User: The target is an RlpA-like double-psi beta-barrel domain-containing protein from Bradyrhizobium: MVLAVVAPPAHAETCIASQYGVGDGYHGRRTASGTRFNTFARDPYTVAHKSRPFGSSVTITNLSNRRSIRAVVTDRGPFVAGRCIDLGRAGADALGMGGTARVSVQ

The starting design is a 90-residue minibinder: STKDELRKLLPNIEPAKLDDVLKQAEDMTKGAVRQYKATGNLAAMEKQLEAIAAGALRQLIKEDPGMSEEKRKEALKLLRKLVQETVEQQ

Where do they meet?

Expert: Binder helices 2 and 3 lie against a site made mostly of target loops, including aromatic Y26, F54 and F79 and charged K50, D75 and R76. All structures and effects described here are computed predictions, not measurements.

User: Is the binder worse after Q24Y+Q35R+A56Y?

Expert: Yes, it is predicted to bind far worse. Originally, binder Q24 and Q35 hydrogen-bond to target K50 and the S51 backbone, respectively, while binder A56 touches target F79. The mutant has no reliable placement, so the cause is unresolved.

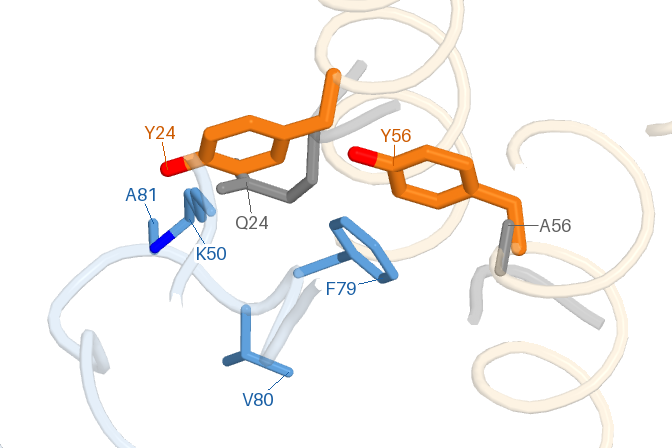
Q24Y and A56Y near target K50 and F79, with old side chains gray, new ones orange and target residues blue. The close-ups each come from a single predicted structure, whose polar contacts are dashed; the text counts only contacts that most of the models share.

User: Is K47R+I52P+R72L an upgrade or a downgrade?

Expert: A large predicted downgrade, with no dependable pose. Binder K47 originally meets target F54, I52 meets target R76 and F79, and R72 lies near target R29. Proline may disrupt helix 3, although its effect is not isolated.

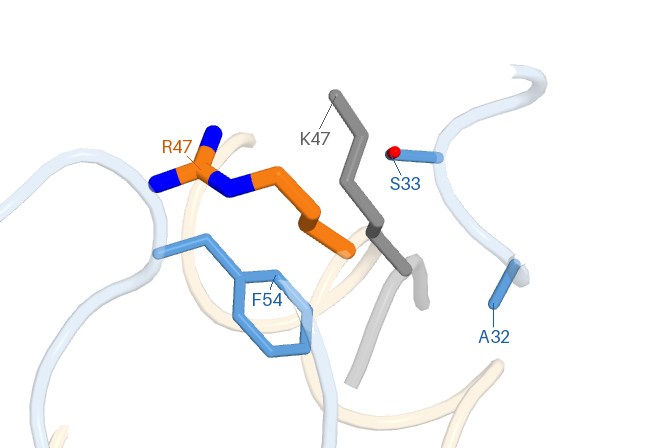
K47R overlaid on the earlier pose, near target A32, S33 and F54.

User: Does K47Q gain or lose affinity?

Expert: It gains predicted affinity and becomes the working design. On helix 3, glutamine keeps lysine's contact with target F54, adds packing against A32 and S33, and hydrogen-bonds to the A32 backbone. A neutral amide seems to suit this loop.

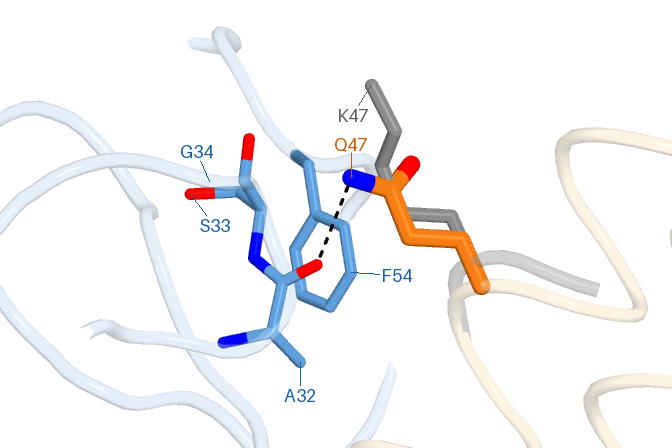
K47Q beside target A32, S33, G34 and F54.

User: How does Q24R+G55I+A56E compare with the working design?

Expert: It probably underperforms by a wide margin, and its placement is uncertain. All three original residues border target F79, G55 only faintly. Larger side chains may crowd that ring, and arginine may repel target K50.

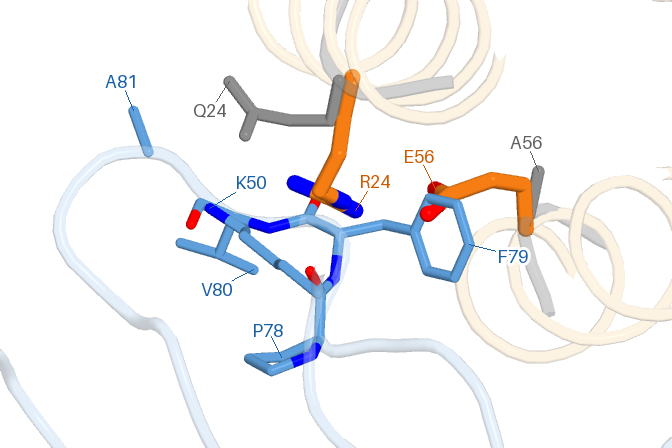
Q24R and A56E overlaid on the earlier pose, near target K50 and F79.

User: Does Q24N+Q48R+R58K make a worse binder?

Expert: Yes, far worse in the prediction, with no settled pose. In the working design, Q48 hydrogen-bonds to target R76, so arginine there could bring repulsion. Lysine may also fail to reproduce binder R58's bonds to target Y26, D75 and the R76 backbone.

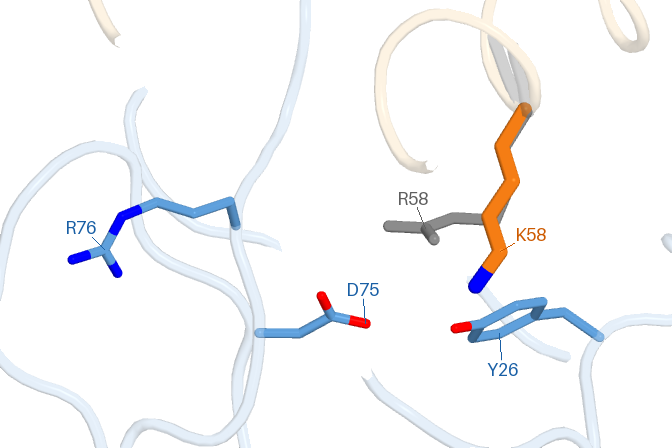
R58K overlaid on the earlier pose, near target Y26, D75 and R76.

User: Is M28F+I52R+R58Y a step up or down?

Expert: A long step down in predicted binding. Binder M28 and I52 normally give target F79 nonpolar neighbors, while R58 pairs with target D75. Charge in that patch or loss of the salt bridge could hurt, but the new contacts are unknown.

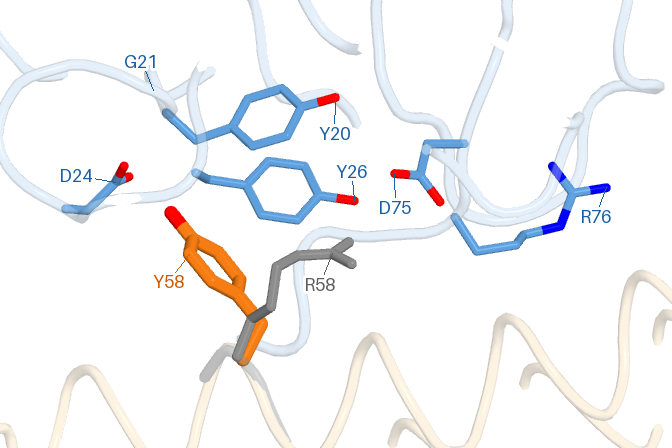
R58Y overlaid on the earlier pose, near target Y20, Y26 and D75.

User: Tell me whether Q24Y+G55F+K62H gains or loses affinity.

Expert: It loses much of its predicted affinity and docks differently. Binder residue 24 leaves target K50, F79 and V80 for T35 and T74. Binder residues 55 and 62, formerly grazing target F79 and Q19, now meet P44 and V72, and D43, respectively. The added rings may not fit the original arrangement.

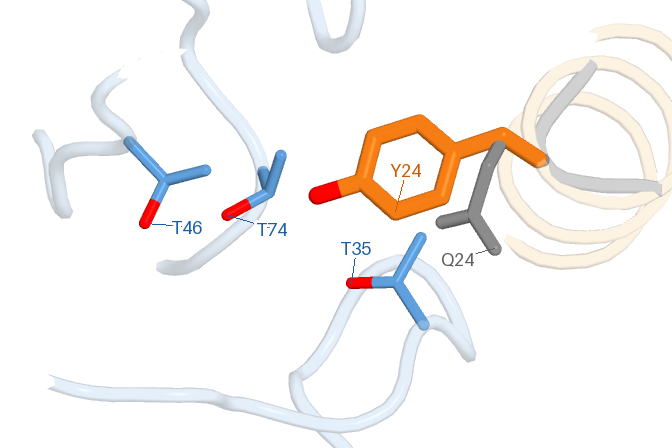
Q24Y near target T35, T46 and T74, with the old binder overlaid on the new pose.

User: Evaluate A25M+A51L+I52K.

Expert: It probably falls far short of the working design, with no clear docking position. Binder A25 and I52 ordinarily touch target F79, and A51 sits against target F54 and R76. Crowding is plausible, as is repulsion between the new lysine and target R76.

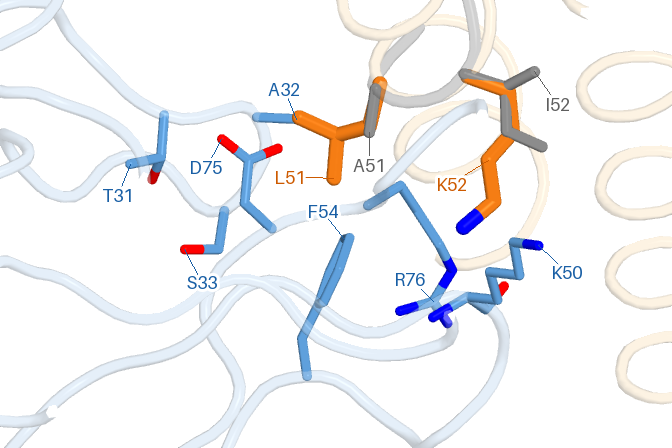
A51L and I52K overlaid on the earlier pose, near target F54 and R76.

User: Is binding worse with Q59L alone?

Expert: Yes, it is predicted to be far worse. Binder Q59, on helix 3, rests against target F79, and leucine yields no trustworthy pose. Glutamine's shape or polarity may matter, but that contact alone does not explain so large a loss.

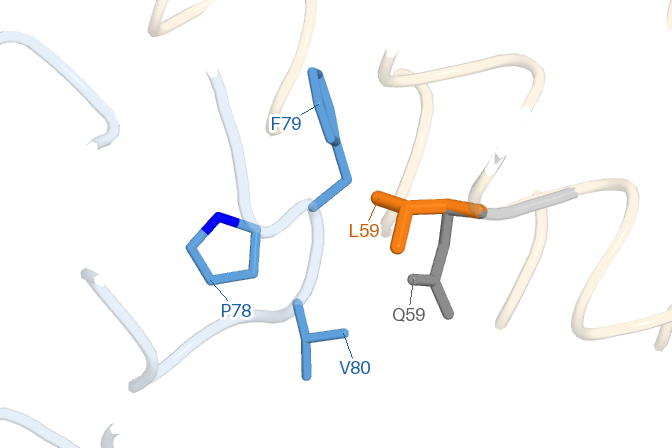
Q59L overlaid on the earlier pose, near target P78, F79 and V80.

User: Is D20S+M28F+Q48K an upgrade or a downgrade?

Expert: A severe predicted downgrade, leaving the pose unresolved. Serine may lose binder D20's hydrogen bond to the target A81 backbone, phenylalanine may fit poorly where M28 meets target K50, G77 and F79, and lysine may repel target R76.

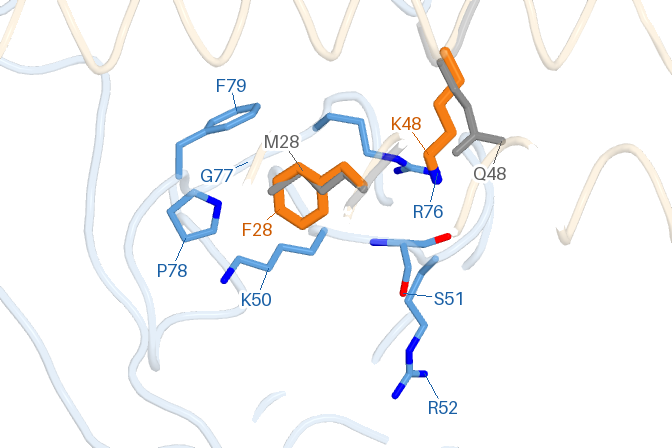
M28F and Q48K overlaid on the earlier pose, near target K50, R76 and F79.

User: Does A54Q raise or lower affinity?

Expert: Neither; predicted affinity is about the same, and A54 stays. Neither side chain makes lasting contact with the target from this helix 3 position, which probably explains the indifference.

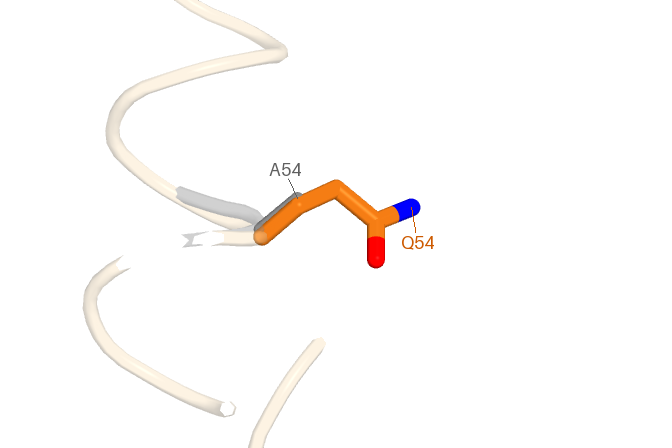
A54Q, with no target residue close enough to draw.

User: How does D20E+A25S+R58Y fare?

Expert: It probably does far worse than the working design, and cannot be placed reliably. Binder D20 and A25 originally contact target A81 and F79, respectively. Tyrosine cannot replace binder R58's salt bridge to target D75, a plausible but unisolated cause.

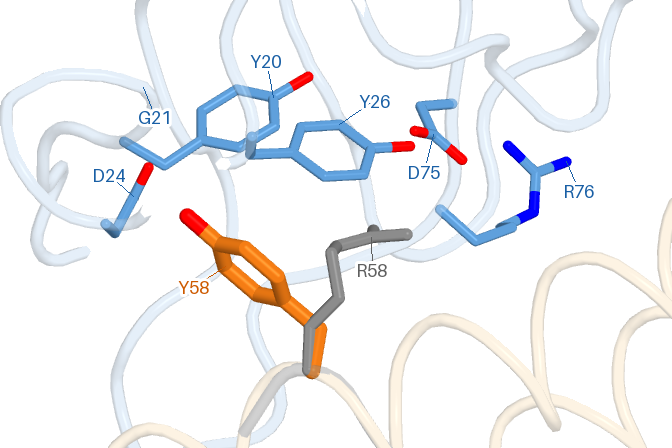
R58Y superimposed on the earlier pose, beside target Y26, D75 and R76.

User: Is the binder worse after Q24D?

Expert: No, it is expected to bind about the same, so Q24 stays. On helix 2, aspartate turns the hydrogen bond with target K50 into a salt bridge and bonds to the V80 backbone, while binder V21 reaches target F79. Lost contacts from binder D20, A25 and M28 may offset these gains.

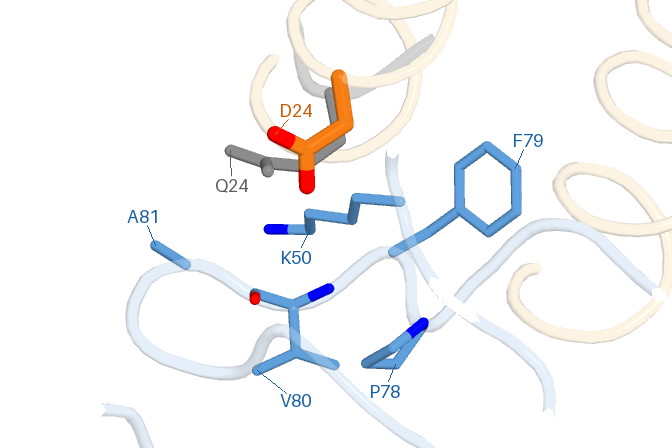
Q24D beside target K50, F79 and V80.

User: Is A25L an upgrade or a downgrade?

Expert: Neither; it is a predicted sideways move and is not kept. Leucine touches target F79 as alanine does, while binder M28 loses target G77 and binder Q47 loses its packing against target A32. The extra bulk seems merely tolerated.

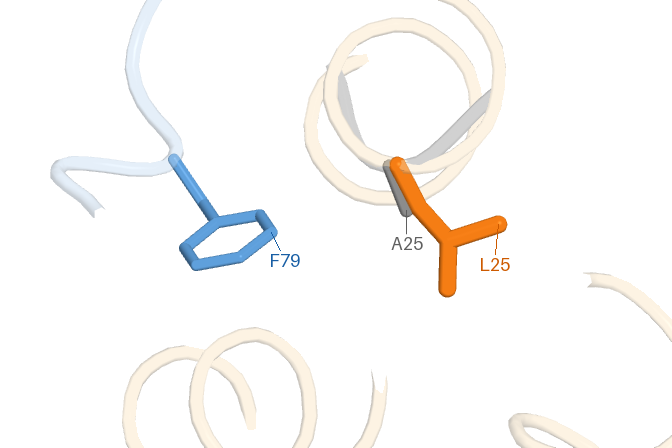
A25L beside target F79.

User: Does Q24H+A25M+A54D gain or lose affinity?

Expert: It loses predicted affinity. Binder H24 keeps the hydrogen bond to target K50 and broadens its packing, but M25 only grazes target F79, D54 only brushes target Y26, and Q47 loses target S33. Looser packing at those other positions may outweigh what histidine adds.

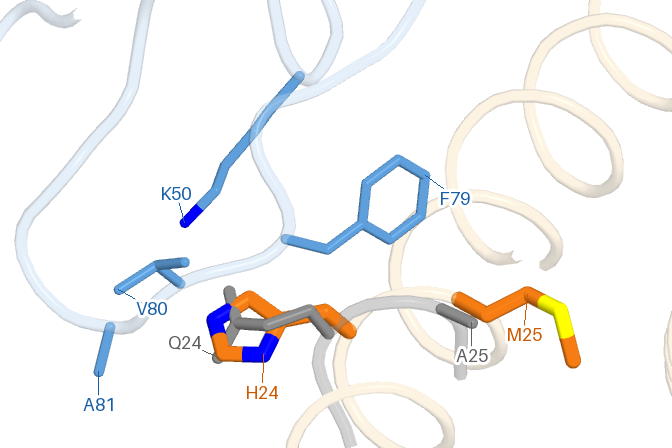
Q24H and A25M beside target K50, F79, V80 and A81.

User: Evaluate M28L+Q48N+R58H against the working design.

Expert: It probably underperforms badly. Binder L28 still meets target K50 and F79, and N48 still hydrogen-bonds to target R76. Binder H58, however, only rests against target Y26, without arginine's salt bridge and hydrogen bonds. That may contribute, along with packing lost by binder A25 and Q47.

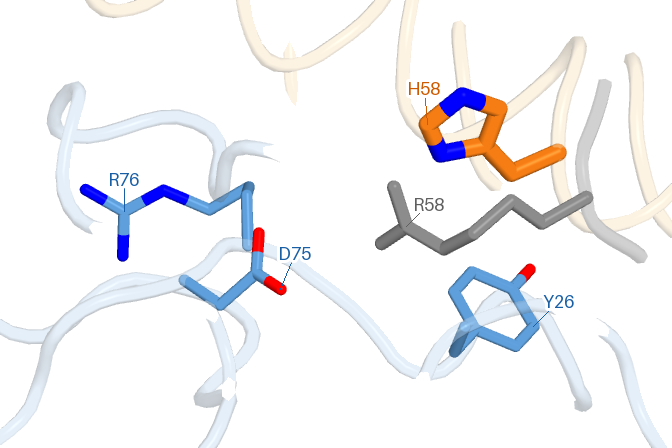
R58H beside target Y26, D75 and R76.

User: Does D20E+G31I+Q48D make a worse binder?

Expert: No, it is predicted to bind better and becomes the working design. Binder E20 keeps the bond to the target A81 backbone, I31 reaches target S51 where glycine made no stable contact, and D48 turns the hydrogen bond with target R76 into a salt bridge. Binder Q47 loses target S33. Charge pairing and added packing may both help, but their shares cannot be separated.

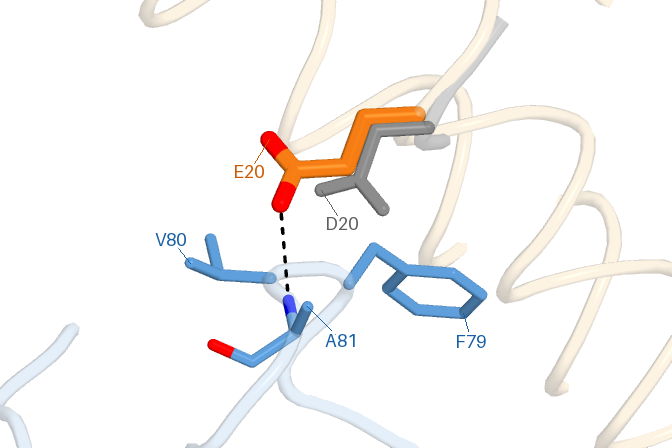
D20E beside target F79, V80 and A81.

User: Is Q59R a step up or down from there?

Expert: A large predicted step down, with no convincing pose. Arginine replaces the glutamine against target F79. Since leucine also fares poorly, the position may need a neutral, polar side chain of glutamine's shape.

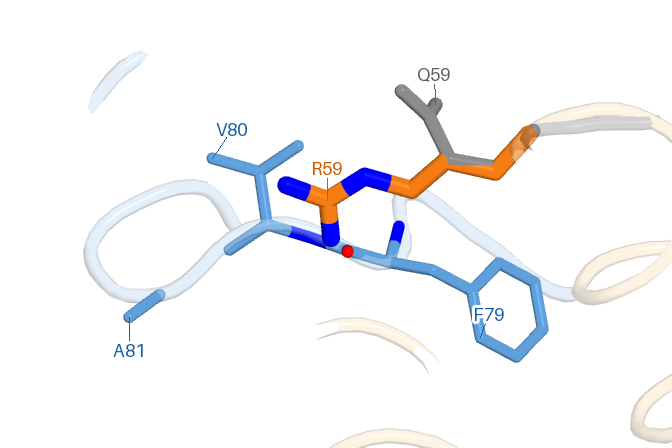
Q59R overlaid on the earlier pose, near target F79, V80 and A81.

User: Does M28I+Q47R+Q59M gain or lose affinity?

Expert: It loses a great deal of predicted affinity. Binder I28 lacks methionine's contact with target G77, R47 keeps target F54 but loses the A32 backbone bond, and M59 leaves target F79 and only skims V80. Binder I31 and R58 also lose contacts, so the damage may be shared.

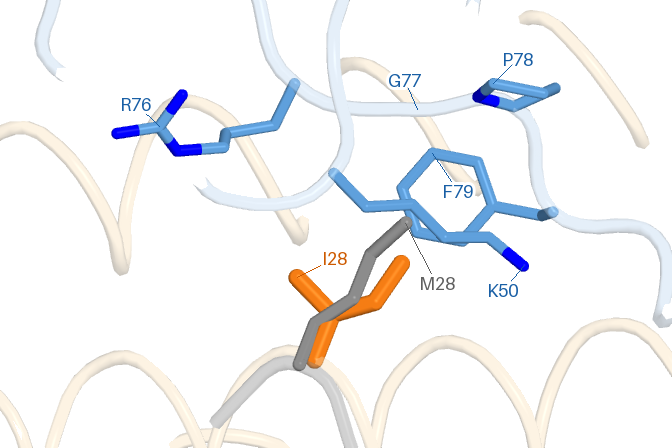
M28I beside target K50, G77 and F79.

User: Which design is best overall?

Expert: The one carrying D20E+G31I+K47Q+Q48D, predicted to bind far better than the start, with a confidently modelled interface: STKDELRKLLPNIEPAKLDEVLKQAEDMTKIAVRQYKATGNLAAMEQDLEAIAAGALRQLIKEDPGMSEEKRKEALKLLRKLVQETVEQQ

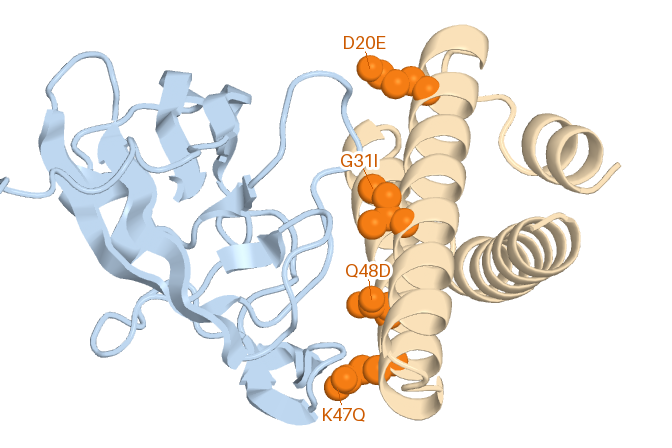
The whole final complex, with the target pale blue, the binder pale orange and side chains changed from the start as orange spheres.

User: What does this target want from a binder?

Expert: The predictions favor surrounding target F79 with binder Q24, small A25 and A56, nonpolar M28 and I52, and especially Q59, where both single substitutions are very costly. Aspartate at binder position 24, leucine at 25 and glutamine at 54 are each tolerated without gain.

They also favor binder Q47, whose neutral amide reaches the target A32 backbone, and complementary charges: binder D48 against target R76 and binder R58 against target D75. Binder E20 and Q35 bond to target backbone, nonpolar I31 covers target S51, and small A51 fits against target F54. Apart from Q47, support for these comes only from contacts and combined substitutions.

The predictions argue against replacing binder Q59 and, less directly, against replacing R58, putting positive charge at 48 or 52, introducing proline into helix 3, or adding bulk at 55 and 56.